The target was tRNA threonylcarbamoyladenosine biosynthesis protein TsaE from Kiritimatiellia bacterium.

Target sequence: MQPVESNPIPYRFYAAAETRAWAAAWAVGLPPGAVVALHGELGAGKTCFVQGMAEGLGIAGPVTSPTFTLLHEYGEPVRLIHMDAYRLSGPEEAEDLGFEEWLERGAILAVEWPERISPLLPSHTLHVYLELGEDVEERVLRITVGGGA

Starting nanobody (VHH) sequence, numbered sequentially: QVQLVESGGGLVQTGGSLRLSCAASGRISSIGSMGWFRQAPGKEREFVSSIMFLIGLTFYANSVKGRFTISRDNAKNTVYLQMNSLKAEDTAVYYCAAKVLDIDPDGGYRGSTYWGQGTQVTVSS

In silico complex, binder last:
């Protein structure tokens, strides 16, 4: 799966509801097995973005941060896997947890703090960068494509 | 309600090319992506290629990378699949698909997939 480079112009949101709506529309279009790497500081809206993705994929109920549990699976059959790599020691720990098997299952994989596992990210990974804007509610989104690094 | 009409299938020799088209009509305001799946006799339907409408990203199955190119015409709500260097294993019925985000009366979102009727591609030696 080889995505073409996206337009570099950033997207701006002025409320969490806008971020969720955009993420839902975006996620509904993702192909099977897409990998989404979520970058941004704490509070930048990564979990809000994943909630929007889940809604677009038809998943009922709230999405909660998997920081302490490492990963949550959603859907029956599983349609979304939400992983938080923040507490992983590195790529070897993710491999031991079965990261490669998740890539093969066809579910959408959303990874927070992806830099902890950069070498494992496939070449078709969609990198979502969320940043705070000038206003307190403003978020700025950029999307690029590429493997780890 | 979205209707998808495929065209462009046919018989071609190994190494040849075909161009498939799929036009979407109806309530199309919230298309997230359009793309192609294929199904050979006795096999499950498999993903071929798709293009996202919000940001123009394209995706390809490994088996077609470098040989197939997907593109879109947003003004016509149409996607195209240029299929080059065709092989016998590309023989299948090709289905257009559109993934659409609907808003429920409660203000929630629901994703739906719409399918075309399929167009036959046959690659002979």
């Amino acid at each position: 799966m080889q995505p073409v480079e996206s337009n570099p112009i950033p997207y701006r949101f002025y409320a969490a509801a806008e971020t969720r709506a955009w993420a839902a529309a975006w996620a509904v279009g993702l192909p099977p097995g897409a990998v989404v790497a979520l970058h941004g500081e704490l509070g930048a809206g990564k979990t809000c973005f994943v909630q929007g993705m889940a809604e677009g994929l038809g998943i009922a109920g709230p999405v909660t941060s998997p920081t302490f549990t490492l990963l949550h699976e959603y859907g029956e059959p599983v349609r979304l896997i939400h992983m938080d790599a923040y507490r992983l020691s590195g790529p070897e720990e993710a491999e031991d947890l079965g990261f490669e098997e998740w890539l093969e299952r066809g579910a959408i994989l959303a990874v927070e703090w992806p830099e902890r596992i950069s070498p494992l990210l496939p070449s078709h990974t969609l990198h979502v960068y969320l940043e705070l804007g000038e206003d307190v509610e403003e978020r700025v989104l950029r999307i690029t494509v590429g493997g780890g690094a | 309600q979205v209707q998808l009409v495929e065209s462009g299938g046919g018989l071609v020799q190994t190494g040849g090319s075909l161009r498939l088209s799929c036009a979407a009509s109806g309530r199309i305001s919230s298309i997230g992506s359009m793309g192609w799946f294929r199904q050979a006799p006795g096999k499950e339907r498999e993903f071929v290629s798709s293009i996202m409408f919000l940001i123009g990203l394209t995706f390809y199955a490994n088996s077609v990378k470098g040989r197939f190119t997907i593109s879109r015409d947003n003004a016509k709500n149409t996607v195209y699949l240029q299929m080059n260097s065709l092989k016998a294993e590309d023989t299948a019925v090709y289905y257009c698909a559109a993934k659409v985000l609907d808003i429920d009366p409660d203000g929630g979102y629901r994703g739906s997939t719409y399918w075309g009727q399929g167009t036959q591609v046959t690659v002979s030696s």

All structures and binding effects were predicted computationally, and none was measured experimentally.

## Mutant 1

The substitution set G32F/M52F/I55Y/T58S was predicted to underperform the starting design by a wide margin. In the binder's CDR2, Met52 had rested against target Trp26, Gly29 and Leu30, and Ile55 against target Tyr11, Trp22, Trp26 and Ile143. Binder Gly32 and Thr58 had only grazed the surface. The added aromatic rings may have crowded the interface, but no reliable pose emerged and no single mutation could be blamed.

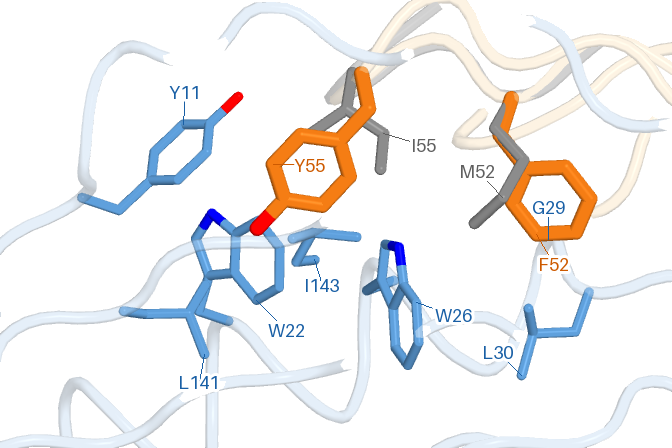
I55Y and M52F are overlaid on the earlier pose, with old side chains gray, new ones orange and target residues, including Tyr11, Trp22 and Trp26, blue. The close-ups each come from a single predicted structure, whose polar contacts are dashed; the description keeps to bonds found in a majority of the models.

## Mutant 2

The L57M mutant was predicted to bind more tightly than the starting design and became the running best. In CDR2, Leu57 had contacted target Val145, whereas Met57 lay against target Leu126, another hydrophobic strand residue. The longer, more flexible methionine may have settled more easily on this surface. The gain came despite the loss of the hydrogen bond from binder Ser33 to the target's Gly29 backbone.

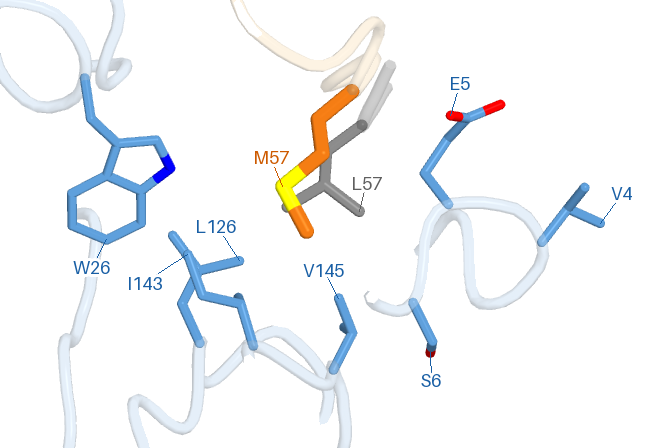
L57M is shown near target Trp26, Leu126, Ile143 and Val145.

## Mutant 3

The L54I/I55D/G111N mutant bound worse than the running best in the prediction. Binder Ile54 kept leucine's contacts with target Trp22 and Trp26 but not Ala25. Binder Asp55 traded packing against target Tyr11, Trp22 and Trp26 for a hydrogen bond to Trp26. In CDR3, Asn111 formed hydrogen bonds to the target backbone at Gly56 and Leu57. Elsewhere, binder Met57 gained target Val145, and binder Tyr109 lost target Ala21. The cost of desolvating a carboxylate among aromatic rings may have outweighed the new bonds.

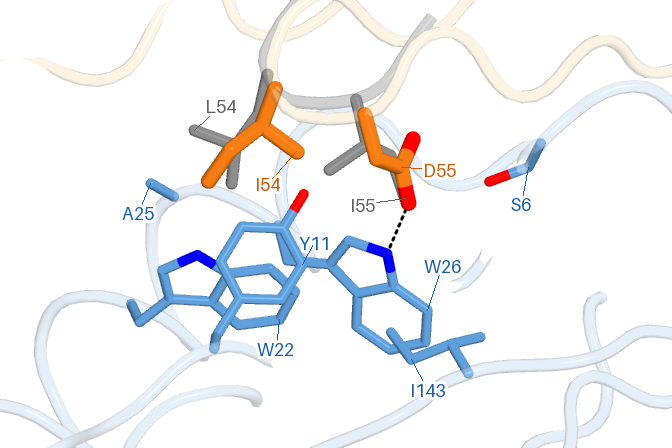
L54I and I55D are shown near target Tyr11, Trp22, Ala25 and Trp26.

## Mutant 4

Predicted affinity after S33E/M52F/T58D/K99N was greatly reduced, and the complex could not be modelled with confidence. Binder Ser33 and Met52 had both sat against target Gly29, while binder Lys99 had contacted target Val28 and hydrogen-bonded to the Leu30 backbone. Binder Thr58 had been peripheral. A glycine lets a partner approach closely, so the larger side chains facing it may not have fitted, and the shorter Asn99 may have lacked lysine's reach.

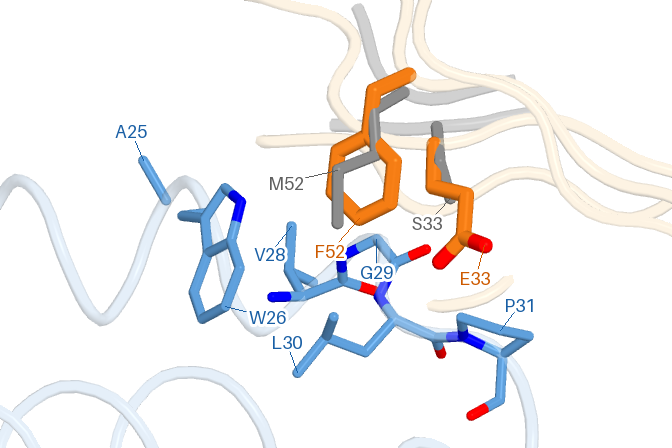
M52F and S33E are overlaid on the earlier pose near target Trp26, Gly29 and Leu30.

## Mutant 5

The set G32Q/D102L/G111N was computed to outperform the running best and was carried forward with L57M. Both binder glycines had made only glancing contact. In CDR1, Gln32 now lay against target Ala25 and Val28, and in CDR3, Asn111 met target Val28 and hydrogen-bonded to the Gly56 backbone. Binder position 102 made no persistent contact before or after, and binder Tyr109 lost target Ala21. Filling space around the target's Val28 plausibly helped, although no mutation was tested alone.

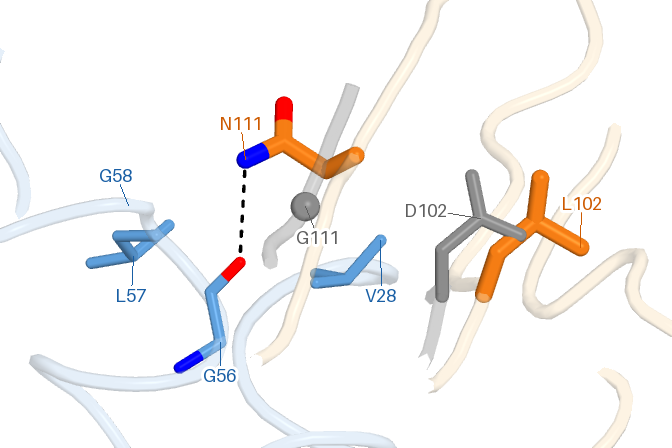
G111N and D102L are shown with target Val28, Gly56, Leu57 and Gly58.

## Mutant 6

The L54P/I55V/V100I mutant was expected to bind far less tightly than the running best. Binder Leu54 and Ile55 had covered target Trp22 and Trp26, while Val100 in CDR3 had only brushed target Val28. The new pose was uncertain. Proline restricts the backbone and may have distorted CDR2, and valine offered less hydrophobic surface than isoleucine.

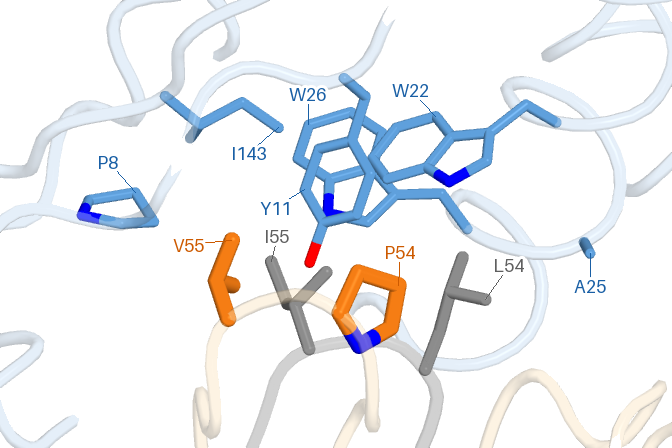
I55V and L54P are shown near target Tyr11, Trp22 and Trp26.

## Mutant 7

The I55W/F59W/L101R/Y109N mutant was predicted to bind much worse, with no dependable pose. In CDR2, Ile55 had faced the target's aromatic cluster, and Phe59 had contacted target Pro3, Pro31 and Leu126. In CDR3, Leu101 had covered target Ala24, Ala25 and Val28, and Tyr109 had met target Ala24, Glu55 and Gly56. The tryptophans may have been too bulky, and arginine and asparagine too polar to replace the lost packing.

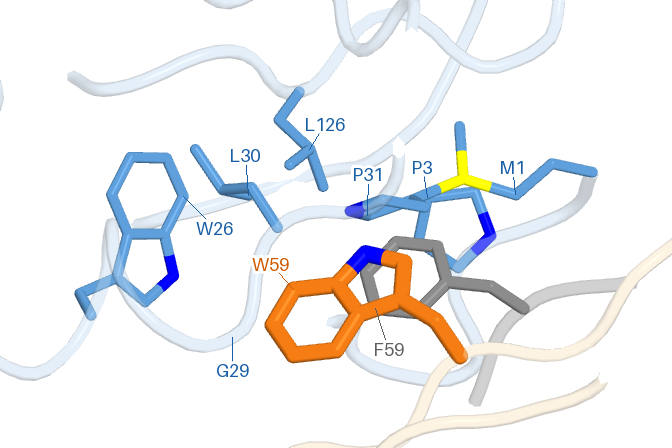
F59W is shown near target Pro3, Pro31 and Leu126.

## Mutant 8

Computed affinity after F59M/L101R/Y109N/N111S fell sharply, and the binder could not be placed reliably. The mutations removed the binder's Phe59 ring from target Pro31 and Leu126 and shortened binder Asn111, which had bonded to the target's Gly56 backbone. L101R and Y109N recurred from the previous mutant. This was consistent with a need for nonpolar CDR3 packing on the target helix, but both mutants also altered binder Phe59.

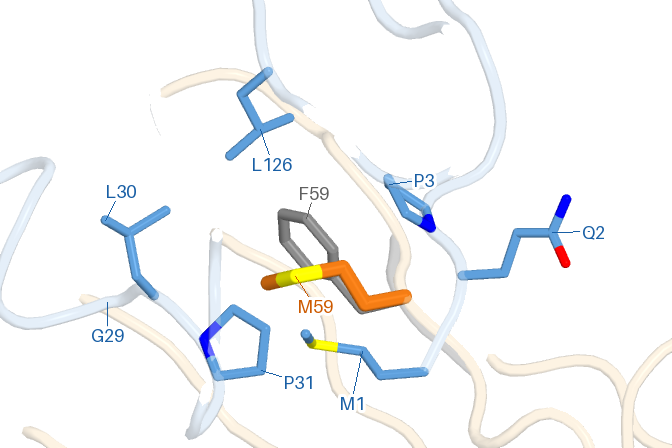
F59M is overlaid on the earlier pose near target Pro3, Pro31 and Leu126.

## Mutant 9

The set M52Q/L54F/T58S/F59L fell far below the running best in predicted binding and gave no trustworthy pose. All four mutations lay in CDR2. They put a polar amide where methionine had met target Trp26 and Leu30, added bulk beside target Trp22, and removed the ring facing target Pro31. Binder Thr58 had formed a backbone-to-backbone hydrogen bond with target Val4, which serine could in principle retain, so the other three seemed likelier causes.

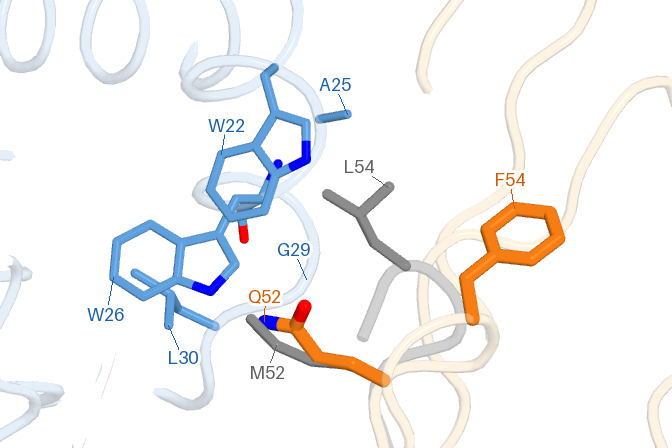
L54F and M52Q are overlaid on the earlier pose near target Trp22, Trp26 and Leu30.

## Mutant 10

The M57S/F59W/K99M mutant was modelled as binding far less tightly than the running best, and its pose was unresolved. Binder Met57 and Phe59 had shared target Leu126, which serine may have been too small to cover and tryptophan too large to fit against. Methionine at binder position 99 also lacked an amine to donate a hydrogen bond to the target's Leu30 backbone.

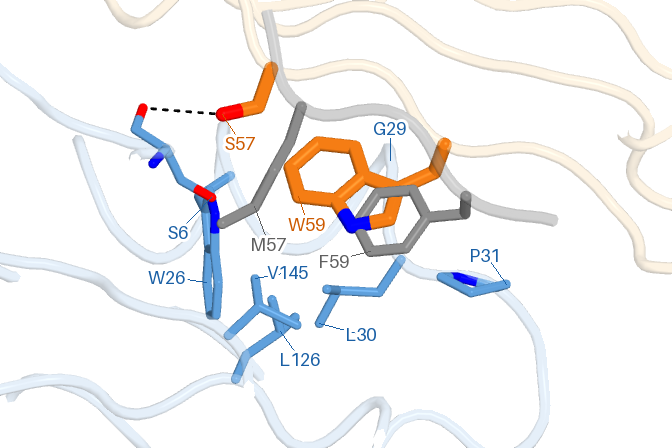
F59W and M57S are shown near target Pro31, Leu126 and Val145.

## Mutant 11

The F59I mutant was predicted to bind much worse. Binder Phe59 had lain against target Pro3, Pro31 and Leu126, and replacing it alone left no credible pose. Because isoleucine is also nonpolar, hydrophobicity appeared insufficient here. The reach and flat face of the phenyl ring, well suited to packing against proline, probably mattered. Its loss may also have contributed in the four preceding mutants.

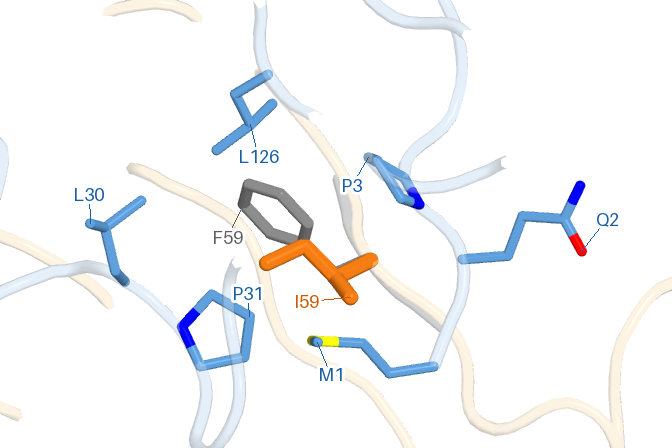
F59I is overlaid on the earlier pose near target Pro3, Pro31 and Leu126.

## Mutant 12

Predicted affinity after L54I/I55L/M57I/L101F improved, and all four mutations entered the running best. Binder Ile54 kept target Trp22 and Trp26 but lost Ala25. Binder Leu55 kept target Tyr11 and shifted from the tryptophans to target Asn7 and Ile143. Binder Ile57 added target Val145 to Leu126, and the unchanged binder Phe59 gained target His124. In CDR3, Phe101 covered target Ala24, Ala25 and Val28 as leucine had, but with a broader face. Refitting nonpolar shapes probably explained the gain, though the contributions could not be separated.

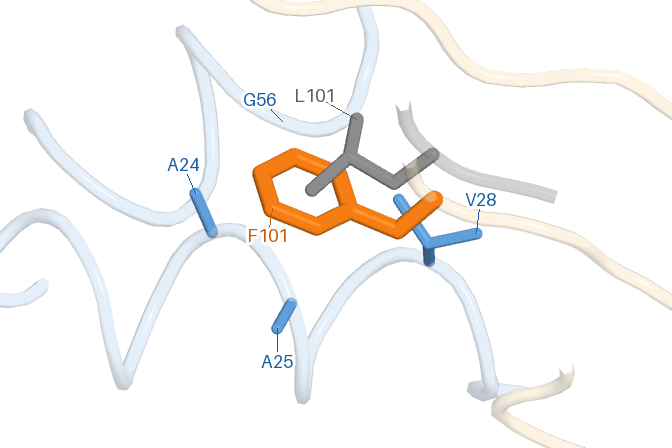
L101F is shown near target Ala24, Ala25, Val28 and Gly56.

## Mutant 13

The I54N mutation roughly matched the running best in predicted binding and was not retained. Binder Ile54 had contacted target Trp22 and Trp26, whereas Asn54 merely skimmed target Tyr11. The contacts did not explain why the loss cost so little, but the result suggested that nonpolar packing at this position was dispensable in this background.

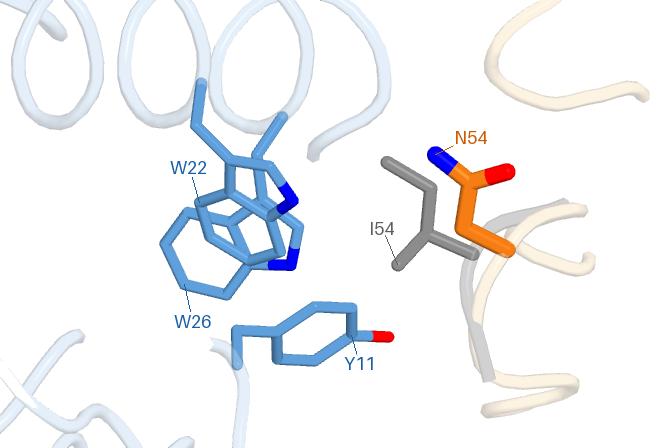
I54N is shown near target Tyr11, Trp22 and Trp26.

## Mutant 14

The S33T/L55D/F59N mutant was expected to bind far less tightly than the running best and had no well-defined pose. Binder Ser33 had been hydrogen-bonded once more to the target's Gly29 backbone, a close approach that threonine's methyl group may have hindered. Binder Leu55 had met target Asn7, Tyr11 and Ile143, and binder Phe59 had met target Pro31, His124 and Leu126. Making both polar probably weakened packing on both patches.

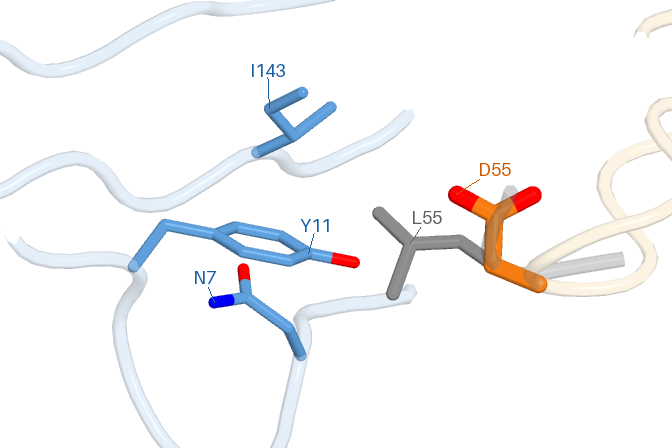
L55D is overlaid on the earlier pose near target Asn7, Tyr11 and Ile143.

## Mutant 15

The Q32K/L55D/I103V/S112A mutant was computed to bind much worse, with no reliable placement. Binder Ile103 and Ser112 had made no lasting target contact, which pointed toward the new charges. Lysine replaced the glutamine lying against target Ala25 and Val28, and aspartate replaced the leucine beside target Tyr11 and Ile143. Every mutant carrying binder Asp55 fared worse, although always alongside other mutations.

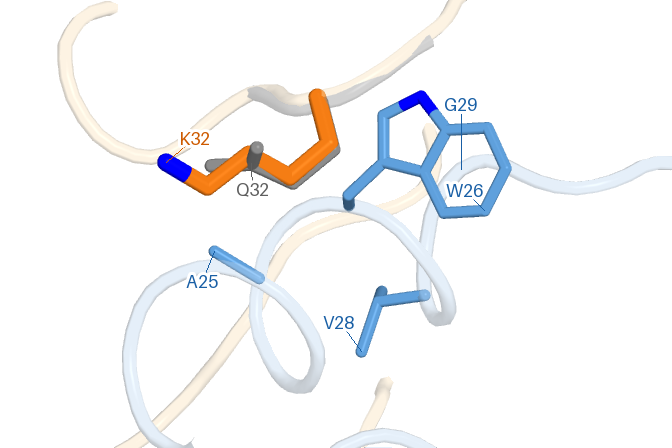
Q32K is overlaid on the earlier pose near target Ala25, Trp26, Val28 and Gly29.

## Mutant 16

Predicted affinity after L55F was essentially unchanged, and leucine was kept. Binder Phe55 retained target Tyr11 and Ile143 and exchanged target Asn7 for Trp22. This patch appeared to accept a phenyl ring about as readily as an aliphatic side chain.

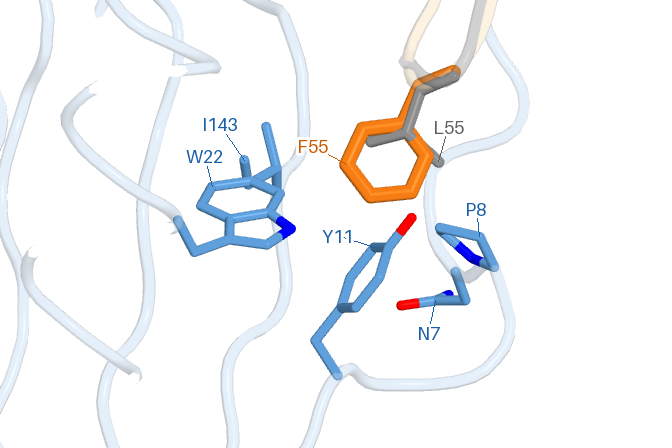
L55F is shown near target Asn7, Tyr11, Trp22 and Ile143.

## Final design and target preferences

Mutant 12 was the overall best and was predicted to bind far better than the starting design, with a confidently modelled interface. Relative to the start, it carried G32Q/L54I/I55L/L57I/L101F/D102L/G111N.

Final sequence: QVQLVESGGGLVQTGGSLRLSCAASGRISSIQSMGWFRQAPGKEREFVSSIMFILGITFYANSVKGRFTISRDNAKNTVYLQMNSLKAEDTAVYYCAAKVFLIDPDGGYRNSTYWGQGTQVTVSS

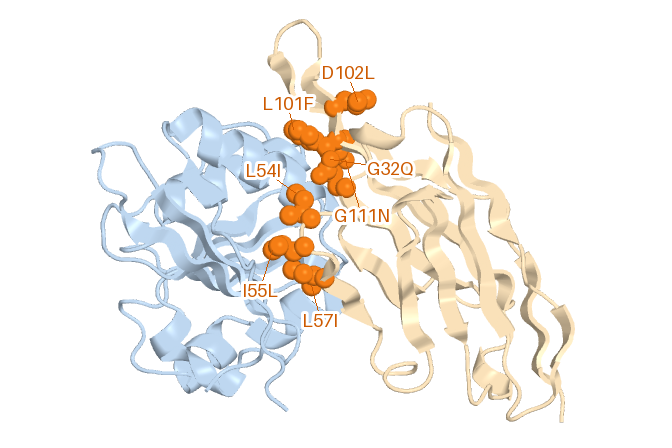
The final complex is shown with the target pale blue, the binder pale orange and side chains that differ from the start as orange spheres.

The predictions favored a largely nonpolar CDR2. The clearest preference was for binder Phe59 against target Pro31, His124 and Leu126. Binder position 55 suited leucine or phenylalanine beside target Tyr11 and Ile143, and position 57 suited methionine or isoleucine against target Leu126, while position 54 tolerated asparagine.

Around target Val28, the favored designs combined a hydrophobic side chain at binder position 101 with neutral amides at 32 and 111, the latter bonding to the target's Gly56 backbone. They also kept binder Ser33 and Met52 against target Gly29, binder Lys99 against target Val28, and binder Tyr109 against target Ala24 and Glu55, though none was varied alone. In the unmutated framework, Phe37 and Phe47 met target Pro32, and Lys65 hydrogen-bonded to target Ser123.

The predictions disfavored replacing binder Phe59. On the weaker evidence of combined mutations, they also disfavored charge at binder positions 32, 33, 55 and 101, proline at 54, and an aromatic or polar replacement for Met52.